Side-chain replacements in a nanobody designed against a Hymenobacter monooxygenase

The target is an antibiotic biosynthesis monooxygenase from Hymenobacter.

Target sequence: MKEDPRICLTVHYWAQSGRSAEVIAFLRMVALGNAQEPGMLDFQVYQAECDPHRILVYEVFVDQAGLDAHRASDHYDTYVRGGVFPLLRERTVEAYRPAFYQP

Starting nanobody, numbered sequentially along the chain: QVQLVESGGGLVQAGDSLRVSCAGSGFIFRLFGMGWFRQAPGKEREFVASISEDGTINYADSVRGRFTISRDNAESMMYLQMNSLKPEDTAVYYCAAKVILDGVPLSEDEVNYWGQGTQVTVSS

Predicted complex (target, then binder):
Amino acid sequence: MKEDPRICLTVHYWAQSGRSAEVIAFLRMVALGNAQEPGMLDFQVYQAECDPHRILVYEVFVDQAGLDAHRASDHYDTYVRGGVFPLLRERTVEAYRPAFYQP
Amino acid sequence: QVQLVESGGGLVQAGDSLRVSCAGSGFIFRLFGMGWFRQAPGKEREFVASISEDGTINYADSVRGRFTISRDNAESMMYLQMNSLKPEDTAVYYCAAKVILDGVPLSEDEVNYWGQGTQVTVSS
């Protein structure tokens, strides 16, 4: 059975006090740029109910090349590295592969 | 690769008018709040004017009525028309951009991107 090449990421951002709206605005800019990426399959942004400073990004890439292209893109450099990262107290990333497919 | 490039500074006489410009590139200009700050020799940088992405404008008290901020989203340009200039307006004028301004005056510590500045000198 052929292994699924998709890469799923959960990215956890913890915004500096009072800066979560800006983090979300920059992630919206990233989402606009992602429309040009054939290797980006899903990009969703969530804000924690119990802590508005904590933001979850769920991403699915077609394969490693898709993830690499995303991290090399102009919109990633401008809005993630130049926009989001300076506003954070902490960030973590965890990688997953699909466990099963729900039709 | 965000660039904010100011131009139009120079030496003028008190009472004259001058227009400075800021060209933005490398970001979606129309979705950002834009503003001007200035720094006189030996002083801290201070807010001058801002214009939100929705068009809401704020001015520092010291310039209200004399300066006019505007933007042209189609050309990715912001302008500051400075009338009735005084020697105390002498400063380096900086272009600033901030994601989400929402009609609130722009705070220096919340600016995301800065220009390199243009010198305005007003002689008496």

All structures and effects described here come from computational prediction and evaluation of the interface, not from measurement.

The first design makes the replacement Phe32Val in the nanobody's CDR1. The starting sequence, which is the initial template, cannot be placed reliably on the target, so Phe32 has no assignable contacts. The replacement is predicted to be affinity-reducing. The variant's placement is also uncertain, so contacts cannot explain the difference, and Phe32 stays.

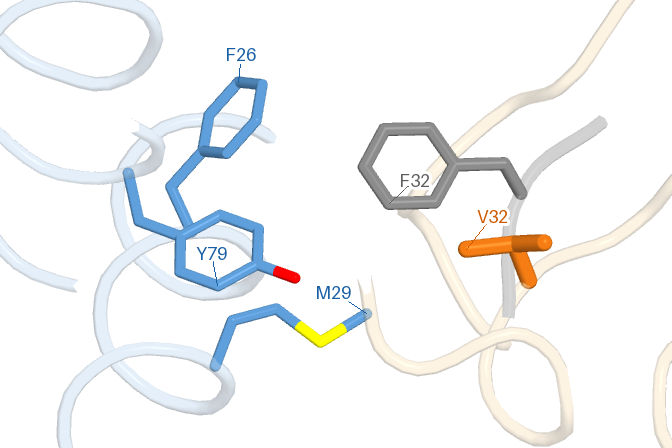
Phe32Val near target Phe26, Met29 and Tyr79, with the old side chain in gray, the new one in orange and target residues in blue. Only one of the repeated predictions is pictured each time, with dashes for its possible hydrogen bonds; some don't hold up in repeat predictions, and the text doesn't count them.

Asp102Gly alters CDR3, where the aspartate likewise has no assignable partners. Modelling suggests better binding to the target, and this design becomes the template. The nanobody can now be positioned on the target, although Gly102 makes no persistent contact itself. Any benefit is therefore probably indirect: glycine removes a negative charge and permits backbone angles that may help the neighboring loop residues settle.

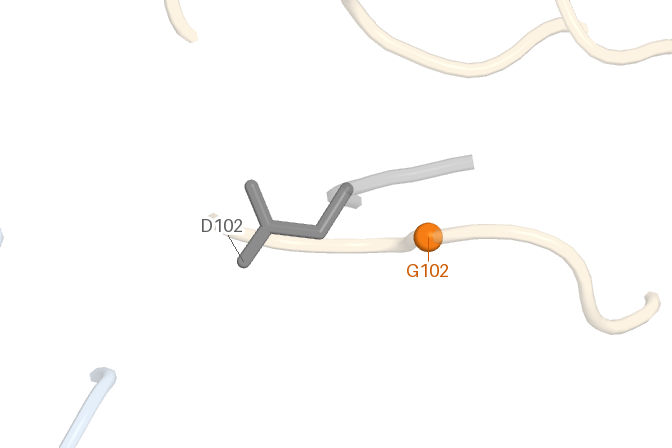
Asp102Gly, with no target residue near enough to be drawn.

Val99Pro+Ile100Val changes adjacent CDR3 residues. In the template, Val99 lies against target Glu22 and Phe26, and Ile100 against target Ala21 and Ala25, all on one helix. The predicted outcome for engagement of the target is a large loss, and neither replacement is kept. No reliable binding mode remains. Proline restricts the backbone and removes an amide hydrogen, while valine shortens the reach of position 100; either or both could be responsible.

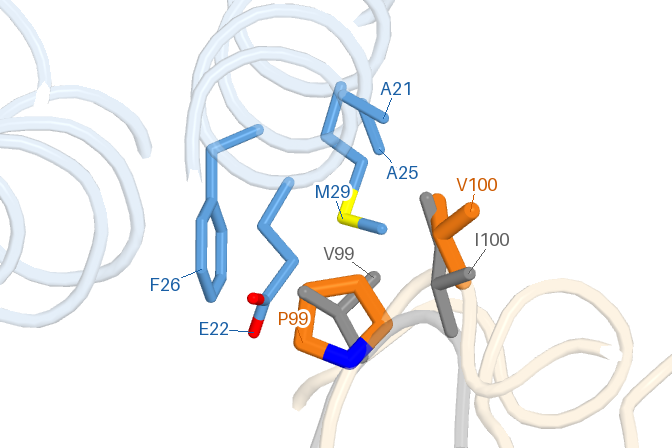
Val99Pro+Ile100Val beside target Ala21, Glu22, Ala25, Phe26 and Met29.

Gly26Arg replaces a CDR1 glycine whose backbone forms a hydrogen bond with target Thr78. With it in place, the nanobody is expected to bind about as well as the template, which is retained. Arg26 forms a salt bridge with target Asp74 instead of that hydrogen bond. The exchange may simply be even, since an exposed ion pair often gains little once the costs of shedding water and ordering a long side chain are paid.

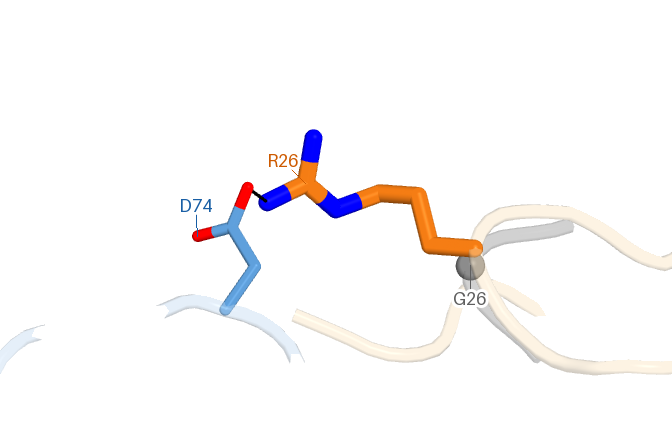
Gly26Arg with target Asp74.

Ile28Pro, also in CDR1, acts on a residue that makes a backbone hydrogen bond to target Tyr79. The prediction classes it as strongly affinity-reducing, and Ile28 is kept. The variant has no well-defined position on the target. Proline cannot donate a backbone hydrogen bond and constrains the local loop shape, so it probably disturbs the way CDR1 meets the tyrosine.

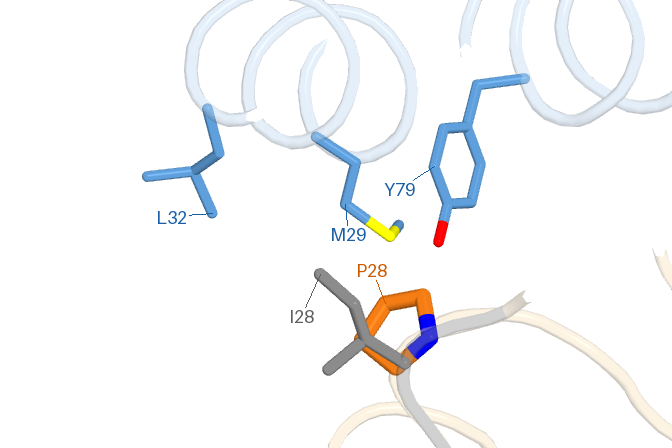
Ile28Pro superposed on the template's pose, near target Met29, Leu32 and Tyr79.

Tyr113His changes a CDR3 residue that rests on target Phe26 and Gly82 and forms a hydrogen bond with the backbone of target Thr78. The calculation suggests much poorer binding, so the template stands. The complex is no longer predicted with confidence. Histidine is aromatic but smaller and more polar than tyrosine, and may be a poor cover for the surface formed by a phenyl ring and a glycine.

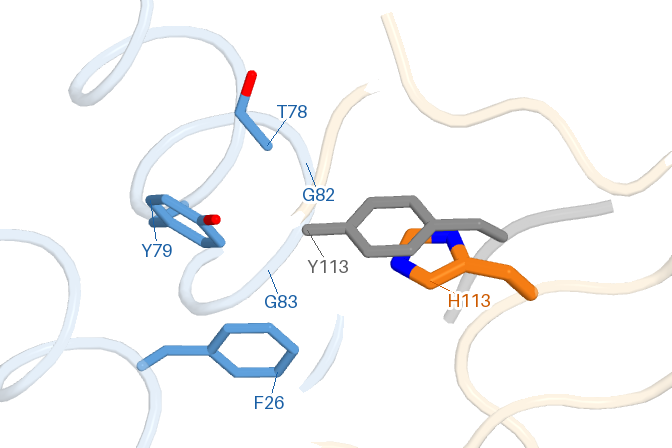
Tyr113His with target Phe26, Thr78, Tyr79, Gly82 and Gly83.

Ile100Leu exchanges one isomer for another at the CDR3 position that touches target Ala21 and Ala25. The computed result for engagement of the target is an improvement, and the replacement joins Asp102Gly in the template. Leu100 keeps both alanine contacts and adds one with target Glu22. Leucine branches farther from the backbone than isoleucine, which may let it lie more fully across the shallow surface left by the small alanine side chains.

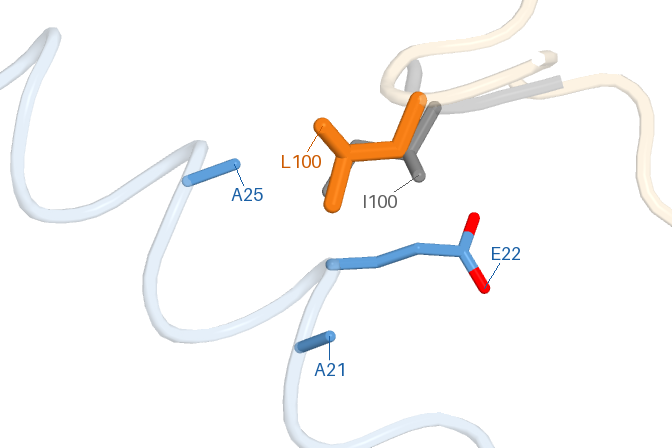
Ile100Leu against target Ala21, Glu22 and Ala25.

Val104Thr+Tyr113Phe combines two CDR3 replacements. Val104 has no lasting contact with the target, whereas Tyr113 meets target Phe26, Gly82 and the Thr78 backbone. With both in place, predicted binding is essentially unchanged, and the pair is not adopted. Thr104 also stays clear of the target, and Phe113 retains only the Gly82 contact. Unless the two effects cancel, the tyrosine hydroxyl and its hydrogen bond appear dispensable.

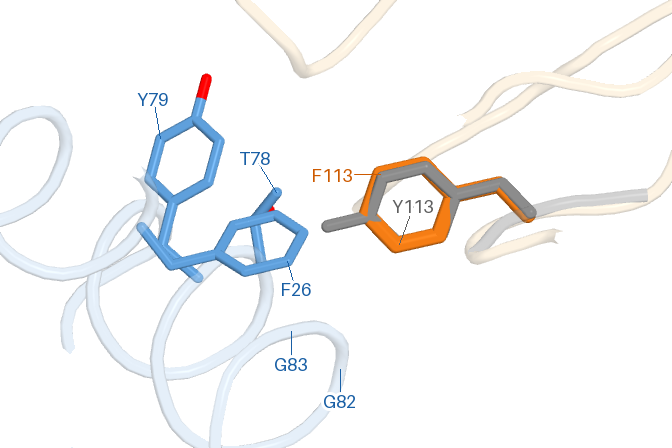
The Tyr113Phe replacement of this design, with target Phe26, Thr78, Tyr79, Gly82 and Gly83.

Glu110Gly+Tyr113Phe pairs the same replacement of Tyr113 with removal of a CDR3 glutamate that lies against Arg19, in a target loop. The combination is predicted to be affinity-neutral and is not carried forward. Gly110 only grazes target Arg19 and Glu22, and Phe113 again contacts target Gly82. The contact with the arginine seems to contribute little, and a phenyl ring once more appears adequate at position 113.

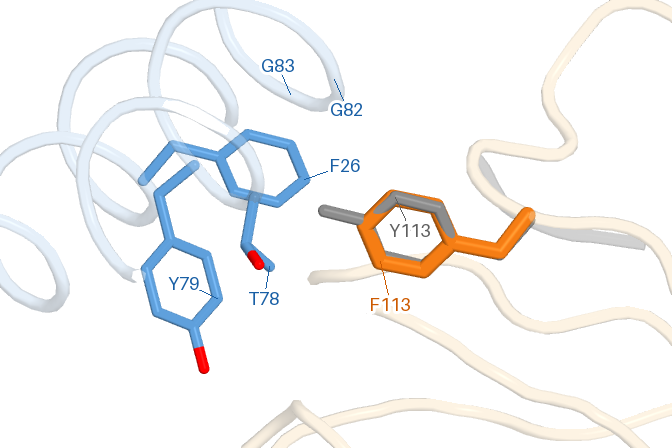
Tyr113Phe, from the design that includes Glu110Gly, beside target Phe26, Thr78, Tyr79, Gly82 and Gly83.

Asn112Tyr enlarges a CDR3 residue that sits against target Phe26. Modelling points to far weaker binding, and Asn112 remains. No dependable arrangement of the two proteins emerges. Although an aromatic neighbor might seem to suit a phenylalanine, the likely difficulty is room: a tyrosine ring may not fit where the compact amide does.

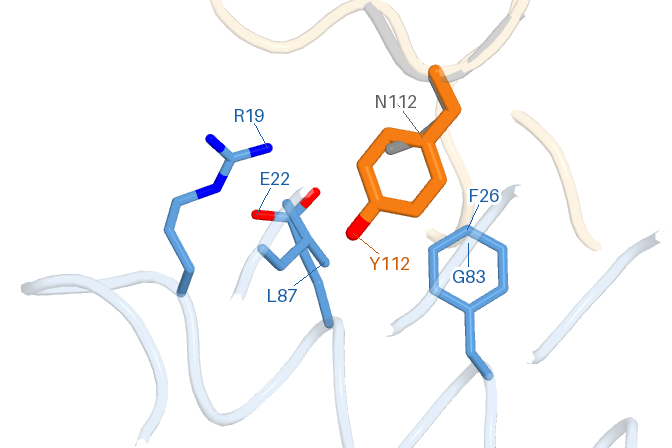
Asn112Tyr overlaid on the template's pose, with target Arg19, Glu22, Phe26, Gly83 and Leu87.

Val99Tyr acts on the CDR3 valine, which in the present template touches target Glu22, Phe26 and Met29. The expected effect on engagement of the target is a large loss, and the valine is kept. The variant cannot be docked with any certainty. Valine appears to fit closely between successive turns of the target helix, where a much longer, rigid side chain could hold the surfaces apart.

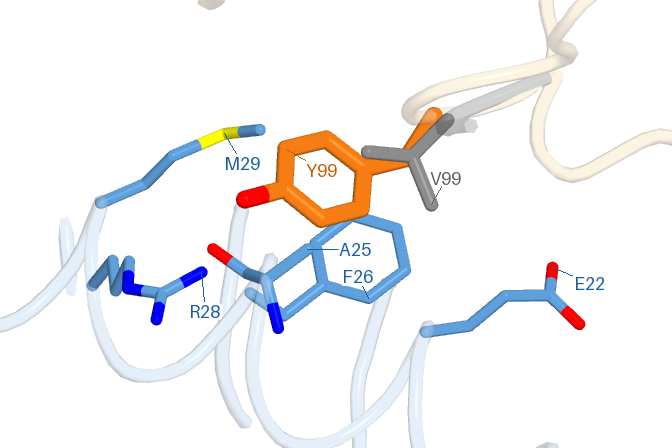
Val99Tyr overlaid on the template's pose, with target Glu22, Ala25, Phe26, Arg28 and Met29.

Phe27Leu+Tyr113Asp changes both loops. The CDR1 residue Phe27 lies against target Tyr79, and Tyr113 has its contacts with target Phe26, Thr78 and Gly82. With this pair, the nanobody is predicted to bind much worse, and the template is unchanged. The nanobody shifts on the target, so that Leu27 brushes target Met29 and Leu32, Asp113 forms a hydrogen bond with target Tyr79, and Val99 gains a contact with target Ala25. Meanwhile, nanobody Val2 leaves target Thr78, Leu31 leaves target Met29, and Ile28 loses its backbone bond to target Tyr79. A short, charged aspartate on a largely nonpolar patch is a plausible cause, although this design does not separate the two replacements.

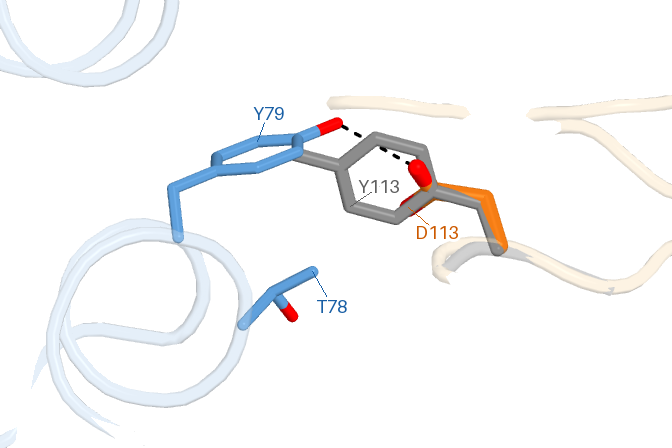
Tyr113Asp with target Thr78 and Tyr79, the template being superposed on the variant's pose.

Tyr113Leu substitutes an aliphatic side chain for the ring that spans target Phe26 and Gly82 and bonds to the Thr78 backbone. It is computed to be strongly affinity-reducing and is set aside. The variant lacks a trustworthy binding mode. Nonpolar character alone is apparently insufficient here, perhaps because branched leucine lacks the reach and flat face of a six-membered ring.

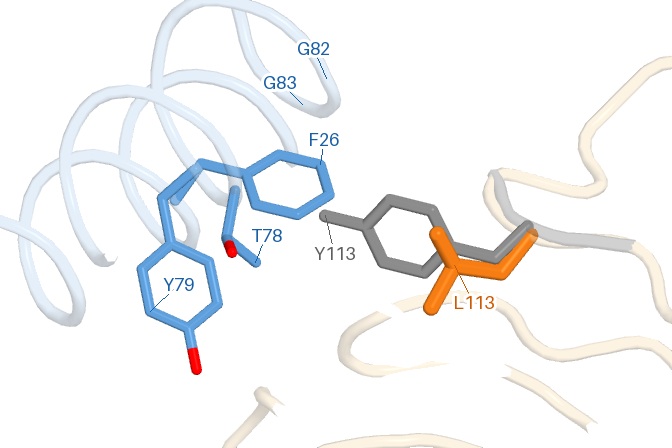
Tyr113Leu placed on the template's pose, near target Phe26, Thr78, Tyr79, Gly82 and Gly83.

Phe27Leu+Tyr113Phe again alters the CDR1 residue on target Tyr79 together with the CDR3 residue on target Phe26, Thr78 and Gly82. The prediction suggests better binding, and both replacements enter the template. Phe113 lies against all three of those residues, without the hydrogen bond. Leu27 touches target Thr78 and Tyr79 only lightly, and nanobody Val2 loses its contact with Thr78. Because the other pairs containing Tyr113Phe are neutral in the models, the smaller residue at 27 may help the ring settle, but neither replacement is tested alone. The result also points to aspartate as the main liability in Phe27Leu+Tyr113Asp.

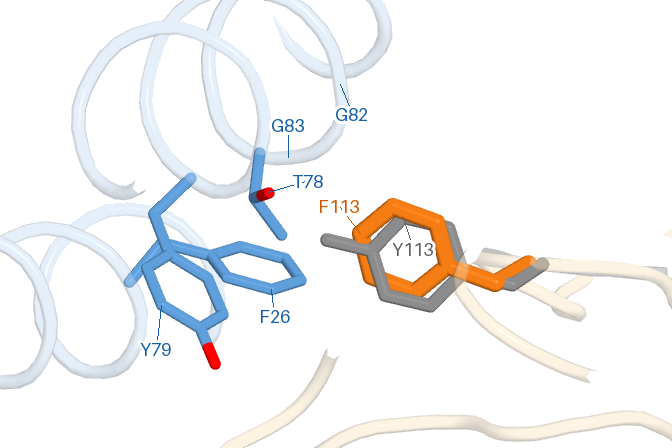
Tyr113Phe, from the design that includes Phe27Leu, with target Phe26, Thr78, Tyr79, Gly82 and Gly83.

Phe113Ser removes the CDR3 ring that now covers target Phe26, Thr78 and Gly82. The modelled consequence for engagement of the target is a large loss, so Phe113 stays. The nanobody's position becomes uncertain. Serine is probably too small and polar to cover this patch, consistent with the behavior of histidine, aspartate and leucine at the same position.

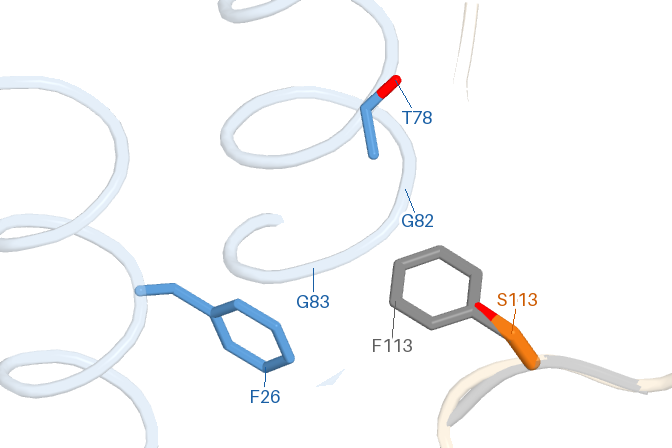
Phe113Ser superposed on the template's pose, with target Phe26, Thr78, Gly82 and Gly83.

Phe32Gly deletes a CDR1 side chain that, in this template, contacts target Phe26, Met29 and Tyr79. With glycine in place, the nanobody is expected to bind far worse, and the replacement is dropped. No convincing complex is obtained. The ring probably fills the center of a hydrophobic cluster, where glycine would leave a gap. The same need for bulk could account for the predicted loss with Phe32Val.

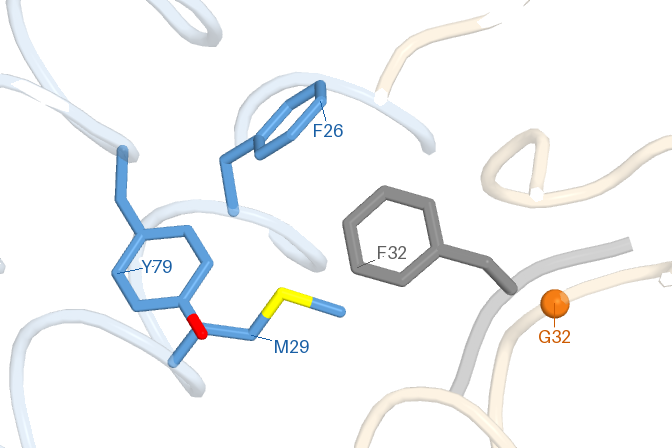
Phe32Gly with target Phe26, Met29 and Tyr79.

Lys98Tyr+Asn112Phe introduces two aromatic residues into CDR3. Lys98 forms a salt bridge with target Glu22, and Asn112 adjoins target Phe26. The pair is predicted to be strongly affinity-reducing and is not retained. The variant has no secure placement. Tyrosine cannot supply the lysine's positive charge, and phenylalanine may crowd position 112 as tyrosine seems to. Since a ring at 112 is enough to cause a large predicted loss in Asn112Tyr, the value of the salt bridge remains unresolved.

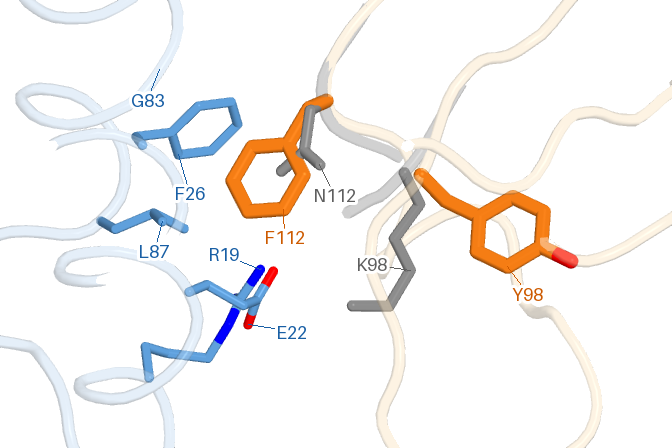
Lys98Tyr+Asn112Phe laid onto the template's pose, with target Arg19, Glu22, Phe26, Gly83 and Leu87.

Leu100Ser shortens the CDR3 residue that lies across target Ala21, Glu22 and Ala25. Modelling suggests much poorer binding, and Leu100 is kept. Ser100 makes only marginal contact with the two alanines, and in CDR1, Ile28 no longer rests against target Tyr79. The small polar side chain probably leaves the helix surface uncovered, and the distant change suggests that Leu100 also helps steady the whole nanobody.

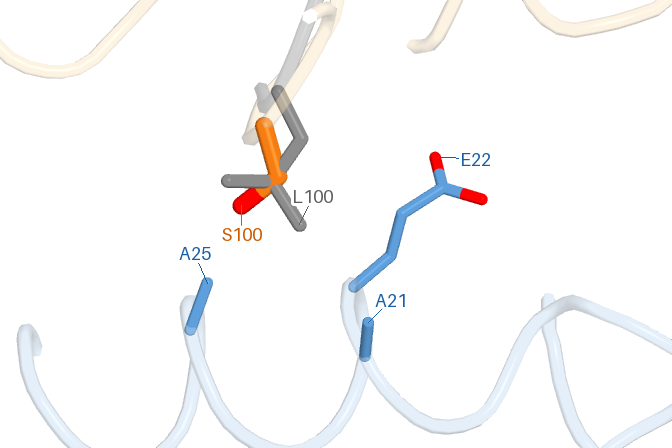
Leu100Ser near target Ala21, Glu22 and Ala25.

The best design overall carries Phe27Leu+Ile100Leu+Asp102Gly+Tyr113Phe. It is predicted to bind far better than the starting nanobody, although confidence in its modelled interface is only moderate.

Final sequence: QVQLVESGGGLVQAGDSLRVSCAGSGLIFRLFGMGWFRQAPGKEREFVASISEDGTINYADSVRGRFTISRDNAESMMYLQMNSLKPEDTAVYYCAAKVLLGGVPLSEDEVNFWGQGTQVTVSS

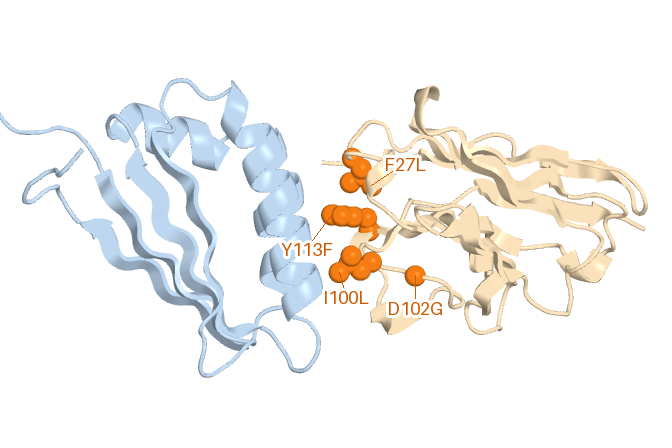
The whole final complex, with the target in pale blue, the nanobody in pale orange and the side chains that differ from the start as orange spheres.

The predictions favor close, mainly nonpolar coverage of the helical surface around target Phe26, Met29 and Tyr79. In the nanobody's CDR1, this means a large ring at Phe32 touching all three, Leu31 on target Met29, and Ile28 against target Met29 and Tyr79, with its backbone bonded to the tyrosine. In CDR3, they favor a compact valine at 99, leucine at 100 over target Ala21, Glu22 and Ala25, a modest side chain such as asparagine at 112, and a six-membered aromatic ring at 113 over target Phe26, Thr78 and Gly82. Nanobody Lys98 supplies a salt bridge to target Glu22, though its contribution is not isolated. Glycine is preferred to aspartate at nanobody position 102, and leucine at 27 is favored in combination with Phe113.

The same predictions argue against nanobody designs with proline at 28, aromatic bulk at 99 or 112, smaller residues at 32, serine at 100, or histidine, aspartate, leucine or serine at 113. An added peripheral salt bridge to target Asp74 brings no computed gain, which suggests that fitting side-chain size and shape to the central patch matters more.